The target, a putative pre-16S rRNA nuclease: MTILAFDFGIKKIGVAIGQTITNTATILNPIQAKNGVPERNSLKKIFKEWNPKYVIIGLPLNLNGKKQKITYKTIKFAKYIRENFLVNIELHDERFTTVEAKLQLIHKYKKKSLIKKIDSLSAVIILESWLCKLTVKNKLKYGF

The starting design, a 64-residue minibinder: MSERERRLETIREEYEEGRAFLGRLQPYLERESGIREQVEKYMRAMRRKLREMEEEYRRLMAAA

A model of the two together, with the target as the first chain:
């Protein structure tokens, strides 16, 4: 199934797309935003082209789990997506990604020399973390 | 239907879905030149995974 991931920001929203069948993900260009309001035509175009079955949105929390100002805007963005595109949404807490797993994902993208300059890097890390978690869960369920 | 036949049908369906996903990426690359190189590298990696699925399909067919 096709999975879409977002890394919310007040000026730019990082975008990644992935496929669970191949357990793969890639960056897409970010969506521009004004004070956390996404550019509507760009957002509609992505959903029309990809028709994702599932949407993952990174949830920015402090290390102690407390919400920040950006956290509330992220939740508003998630509600907007759910209501306007009628898709299943998961808020992904990046605190549960292990430091080693996160470093392995960053290393994978550092090999592509330009990846640090790409606004969607956090979105693809979120999606790859989620895909990795799904693979582990399936192994435990089926004994593989 | 046997477990082998179910696996063959599953691989065929998943392979076709993966090919369709790649097909949606191709026109997108023509519009989104800023990320073309990264998406092309992704597409090459995904094609390798689809070839692995095709090879598994052939192995299961030959085991009959």
């Amino acid at each position: 199934m096709t999975i879409l991931a977002f890394d919310f920001g007040i000026k730019k929203i990082g975008v990644a797309i992935g496929q669970t069948i191949t357990n793969t993900a890639t960056i897409l260009n970010p969506i521009q935003a004004k004070n956390g309001v996404p550019e509507r035509n760009s957002l509609k175009k992505i959903f029309k082209e990809w028709n994702p079955k599932y949407v993952i949105i990174g949830l920015p929390l402090n290390l102690n789990g407390k919400k920040q100002k950006i956290t509330y805007k992220t939740i508003k963005f998630a509600k907007y997506i759910r209501e306007n595109f009628l898709v299943n949404i998961e808020l992904h807490d990046e605190r549960f990604t292990t430091v080693e797993a996160k470093l392995q994902l960053i290393h994978k993208y550092k090999k592509k020399s330009l990846i640090k300059k790409i606004d969607s890097l956090s979105a693809v890390i979120i999606l790859e973390s989620w895909l990795c978690k799904l693979t582990v869960k399936n192994k435990l369920k089926y004994g593989f | 239907m046997s477990e082998r036949e179910r696996r063959l049908e599953t691989i065929r369906e998943e392979y076709e879905e993966g090919r369709a996903f790649l097909g949606r990426l191709q026109p997108y690359l023509e519009r989104e030149s800023g990320i073309r190189e990264q998406v092309e590298k992704y597409m090459r990696a995904m094609r390798r995974k689809l070839r692995e699925m095709e090879e598994e399909y052939r192995r299961l067919m030959a085991a009959a």

The site ran along the target's strands and loops from I17 to N29, together with M1, T2 and the helical residues E49 and W50. From the binder's first helix, F21 lay against target T2, I17, G18, Q19 and W50. Binder I35, in the connecting loop, met target I27 through N29, while the second helix crossed target I21, T22 and T24 through I27.

All structures and binding effects here were computed, and none was tested experimentally.

## Variant 1: Y28F/E32L

Y28F/E32L ranked far lower than the starting design. Binder Y28 had rested on target L28, and binder E32 had hydrogen-bonded to target N29. Both substitutions removed polar groups, but the variant could not be placed reliably, leaving the cause unclear.

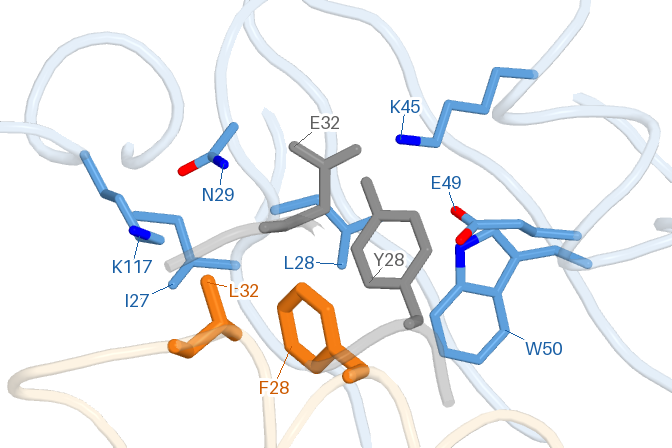
Y28F/E32L near target L28, N29 and W50, with old side chains gray, new ones orange and target residues blue. Only one of the repeated predictions is pictured each time, with dashes for its possible hydrogen bonds; some don't hold up in repeat predictions, and the text doesn't count them.

## Variant 2: L25I/Y28F

Predicted binding was also far worse with L25I/Y28F. Binder L25 had touched target W50, and isoleucine moved its branch nearer the backbone. No dependable binding geometry emerged. Y28F was common to both setbacks but was never tried alone.

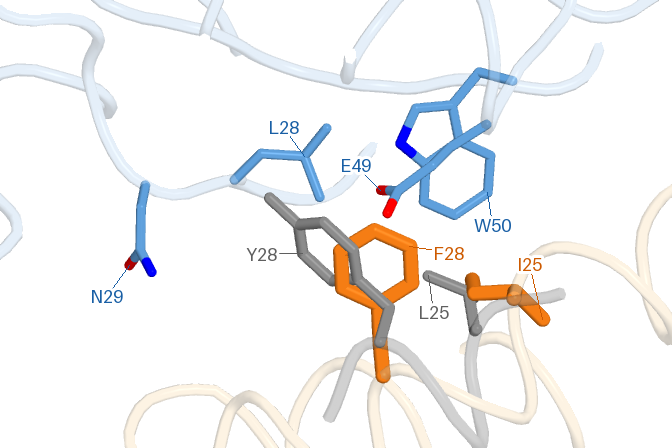
L25I/Y28F beside target L28, N29, E49 and W50.

## Variant 3: Y42F/M46L

Y42F/M46L ranked higher and became the running best. Binder F42 gave up tyrosine's hydrogen bond to target T24 but still covered T24, A25 and T26, suggesting that the ring mattered more than the hydroxyl. Binder L46 only grazed target Q19 and T22, where methionine had packed, and binder L25 gained contact with target T26. Neither substitution could be credited separately.

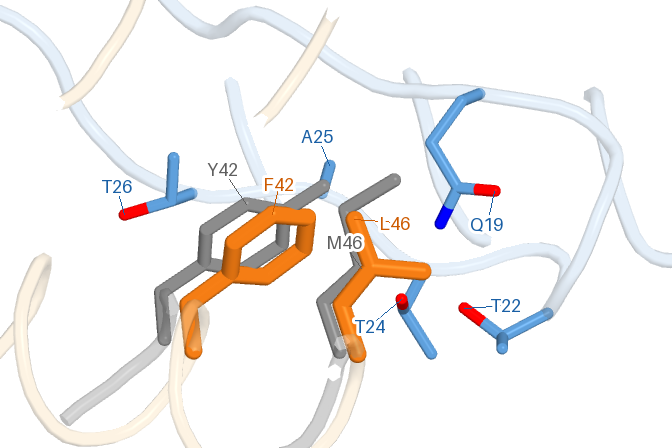
Y42F/M46L against target Q19, T22, T24, A25 and T26.

## Variant 4: I35Y/K41R

I35Y/K41R was predicted to bind worse than the running best. Binder Y35 kept target I27 but exchanged L28 and N29 for S120 and L121, hydrogen-bonding to S120. Binder R41 leaned on target Y109, replacing lysine's hydrogen bond to the target K108 backbone. Binder Y28 also lost its hold on target W50. These losses may have outweighed the gains, which included hydrogen bonds from binder Q38.

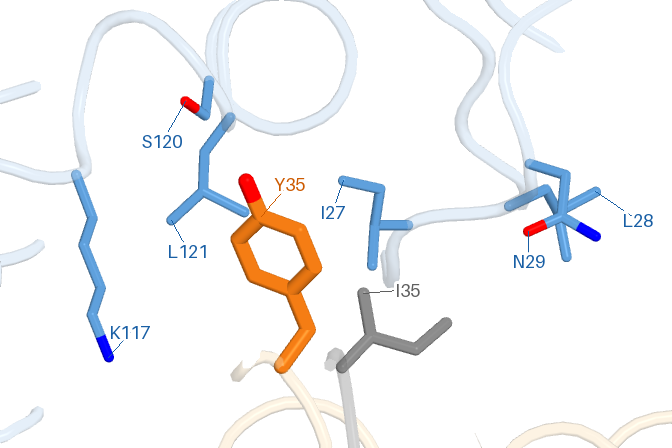
I35Y among target I27, L28, N29, S120 and L121.

## Variant 5: E17D/I35Y

With E17D/I35Y, the design ranked lower. Binder D17 kept the hydrogen bond to the target M1 backbone and added another to Q19. Binder Y35 left target L28 and N29 for L114 and K117, while binder Y28 traded its bonds to target E49 and W50 for the N29 backbone. This rearrangement possibly cost more than aspartate offered.

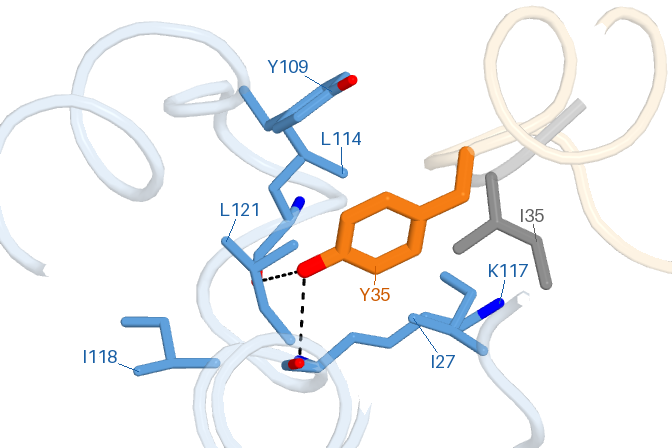
I35Y near target I27, L114 and K117, with the old binder laid onto the new pose.

## Variant 6: L25V/K41R

L25V/K41R ranked far below the running best. The shorter binder V25 reached target W50 but no longer T26, and binder R41 found no lasting partner in place of target K108. Binder F21 also came away from target I17, G18 and Q19, suggesting that the first helix sat less well.

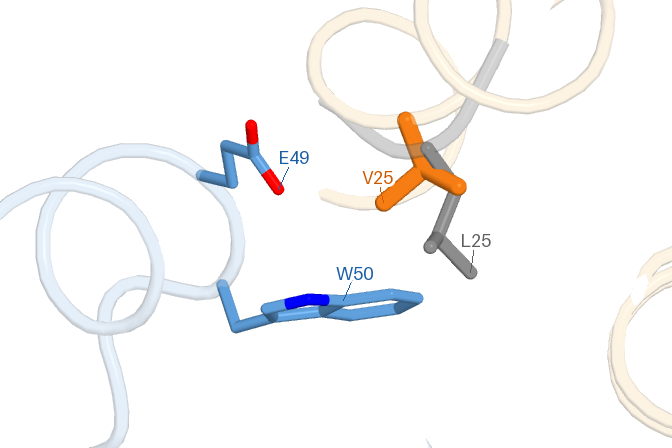
L25V near target E49 and W50, with the old binder laid onto the new pose.

## Variant 7: F21A/I35Y

F21A/I35Y was predicted to bind far worse. Binder A21 merely brushed target T2 and Q19, where the ring had covered a broad patch. Binder Y35 retained target I27, L28 and N29, so the vacated space at position 21 was the likelier cause, although binder Y28 also lost its bonds to target E49 and W50.

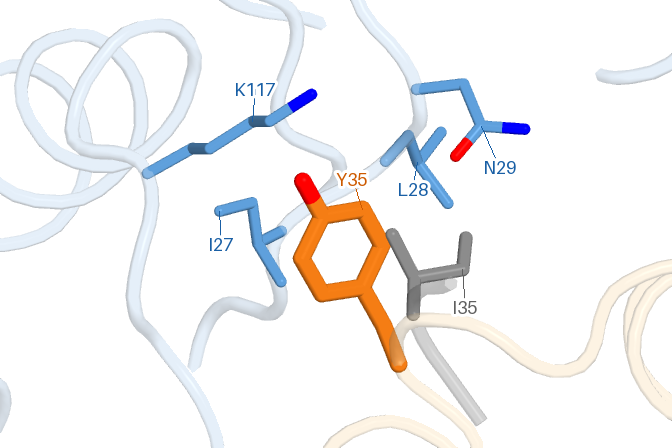
I35Y beside target I27, L28, N29 and K117.

## Variant 8: E17A/F21Y

The pair E17A/F21Y ranked far lower. Alanine removed the binder carboxylate that had bonded to the target M1 backbone, and tyrosine enlarged a ring already pressed against the target's strands. Lost bonding or crowding was plausible, but the modeled placement was too uncertain to tell.

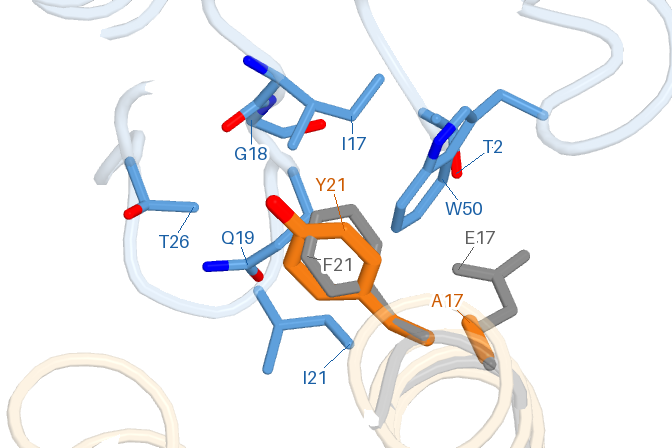
E17A/F21Y near target T2, I17, G18 and Q19, with the variant laid onto the earlier design's pose.

## Variant 9: E17D/F21Q

E17D/F21Q was predicted to bind better and joined Y42F/M46L in the running best. Where phenylalanine had only packed, binder Q21 hydrogen-bonded to target T2, Q19 and the G18 backbone while still touching I17. Binder D17 kept the target M1 backbone bond and added bonds to T2 and Q19. This patch apparently rewarded partners for its polar groups, enough to offset binder Y28 losing its bonds to target E49 and W50.

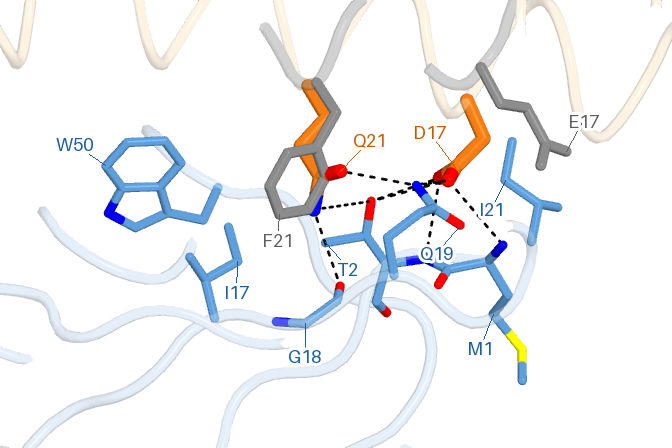
E17D/F21Q with target M1, T2, I17, G18 and Q19.

## Variant 10: I35Y/K41R

On the new running best, I35Y/K41R left the ranking about level. Binder Y35 kept target I27 and L28 and swapped K117 contact for a hydrogen bond to S120. Binder R41 sat near the similarly charged target K112. Unlike in variant 4, binder K41 had no steady contact to lose, which may explain the milder result.

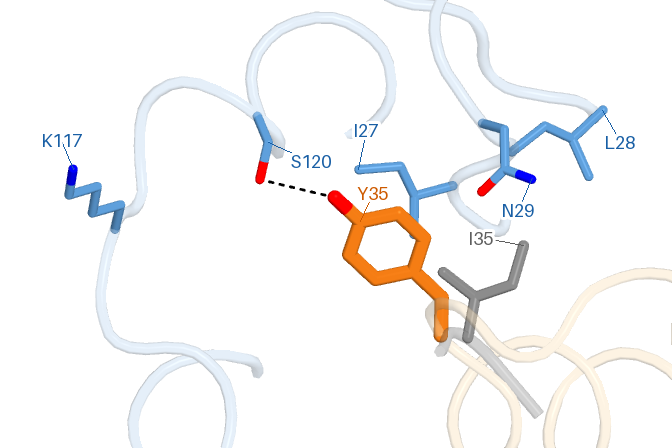
I35Y near target I27, L28, K117 and S120.

## Variant 11: Q21L/K49T

Q21L/K49T ranked lower. Binder L21 lay against target T2, I17 and W50 but could not make glutamine's hydrogen bonds, and binder D17 lost its bond to target M1. Binder T49 preserved lysine's contacts with target I21 and T22, pointing toward position 21 without isolating it.

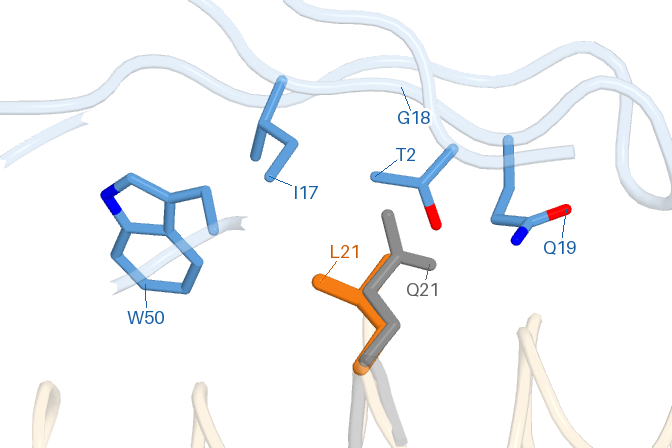
Q21L among target T2, I17, G18, Q19 and W50.

## Variant 12: R24E/L25M

Far worse binding was predicted for R24E/L25M. Binder R24 had bonded to the target E49 backbone and, with binder L25, flanked target W50. Glutamate might have been repelled by target E49, and methionine might have fitted the ring poorly, but there was no trustworthy complex to check.

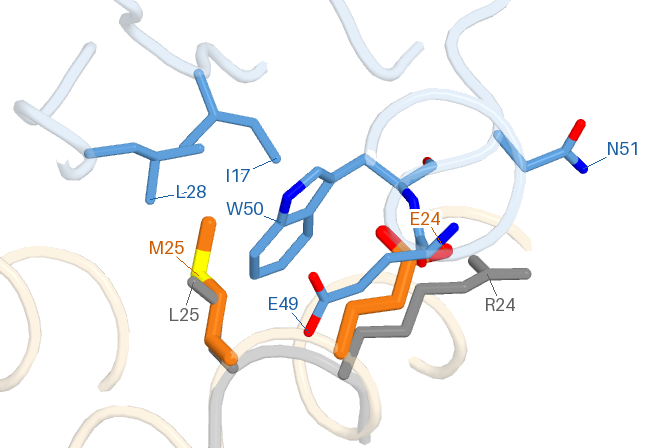
R24E/L25M near target E49, W50 and N51, with the variant laid onto the earlier design's pose.

## Variant 13: L25V/Q38A

L25V/Q38A fell far lower in the ranking. Binder V25 still met target W50, but binder A38 touched target Y109 instead of I27 and lost the backbone hydrogen bond to T26. Binder Q21 also lost its bond to target T2. Alanine can make the same backbone bond as glutamine, so the helix had probably shifted.

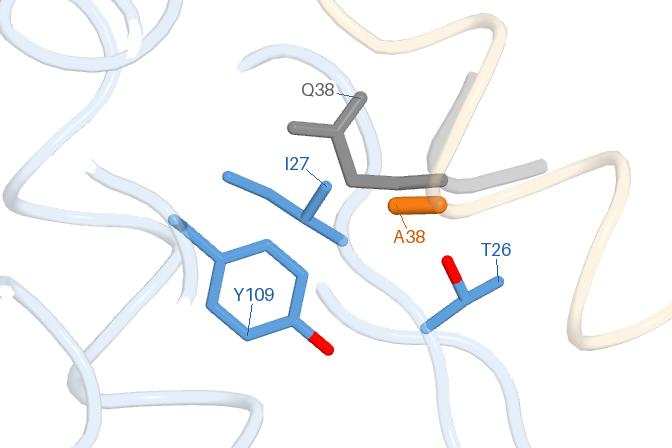
Q38A with target T26, I27 and Y109.

## Variant 14: Q21G/Q38V

Q21G/Q38V was likewise predicted to bind far worse. Glycine erased the bonds from binder position 21 to target T2, G18 and Q19, leaving faint contact with W50. Binder V38 met target Y109 rather than T26 and I27. Both new residues also favor helices less than glutamine does, which could have compounded the losses.

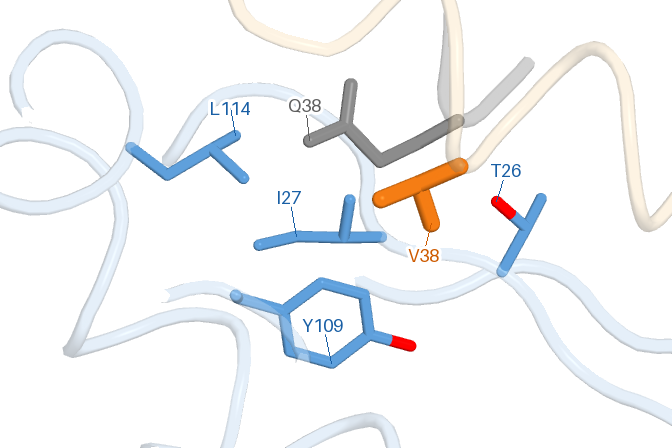
Q38V with target T26, I27, Y109 and L114.

## Variant 15: I35Y/A45K

I35Y/A45K ranked about the same as the running best and was not kept. Binder Y35 held target I27 and L28 but lost K117. Binder K45 only skimmed target T22 and T24, much as alanine had skimmed T22, consistent with a peripheral position.

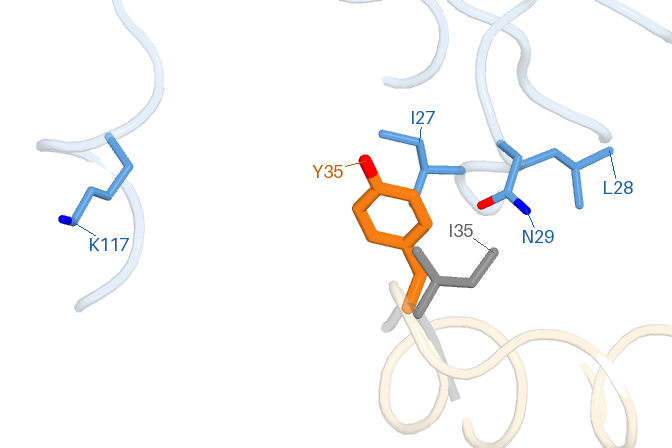
I35Y alongside target I27, L28, N29 and K117.

## Variant 16: I35Y/V39S

Predicted binding was essentially unchanged by I35Y/V39S, and the running best stood. Binder Y35 added a hydrogen bond to target N29, and binder S39 bonded to target T26, which valine had scarcely reached. Binder Q38 meanwhile lost its backbone bond to target T26, and binder L46 left target Q19, so the changes may have cancelled.

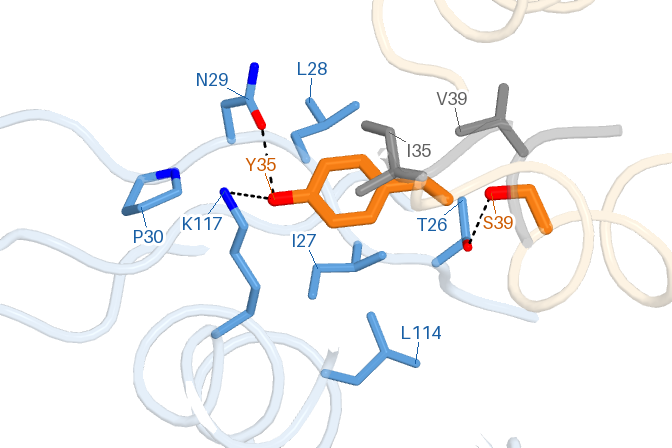
I35Y/V39S near target T26, I27, L28, N29 and K117.

## The overall best design

Variant 9, carrying E17D/F21Q/Y42F/M46L, was the best overall and ranked far higher than the start, with a confidently predicted interface.

Its sequence: MSERERRLETIREEYEDGRAQLGRLQPYLERESGIREQVEKFMRALRRKLREMEEEYRRLMAAA

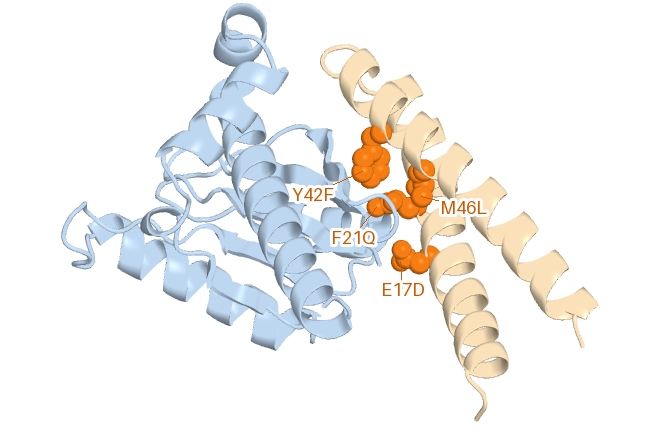
The final complex, with the target pale blue, the binder pale orange and the E17D/F21Q/Y42F/M46L side chains as orange spheres.

## What the predictions favored

The predictions favored hydrogen-bonding side chains facing target M1, T2, G18 and Q19, supplied by binder D17 and Q21 together. Variants with alanine, glycine, leucine or tyrosine at binder position 21 all ranked lower. Because substitutions always came in pairs, every single-position preference remained an inference.

Elsewhere, the favored interface relied largely on packing. Binder R24, L25 and Y28 surrounded target W50, with R24 and Y28 also bonding to the target backbone. Binder I35 and Q38 held the stretch around target I27, the ring of binder F42 covered target T24 through T26, and binder L46 lay against target Q19, I21 and T22.

The predictions argued against replacing binder L25, shortening Q38, removing the Y28 hydroxyl or reversing the R24 charge, since every variant containing such a change ranked far lower. Tyrosine at binder position 35 was tolerated at best, even when it added hydrogen bonds.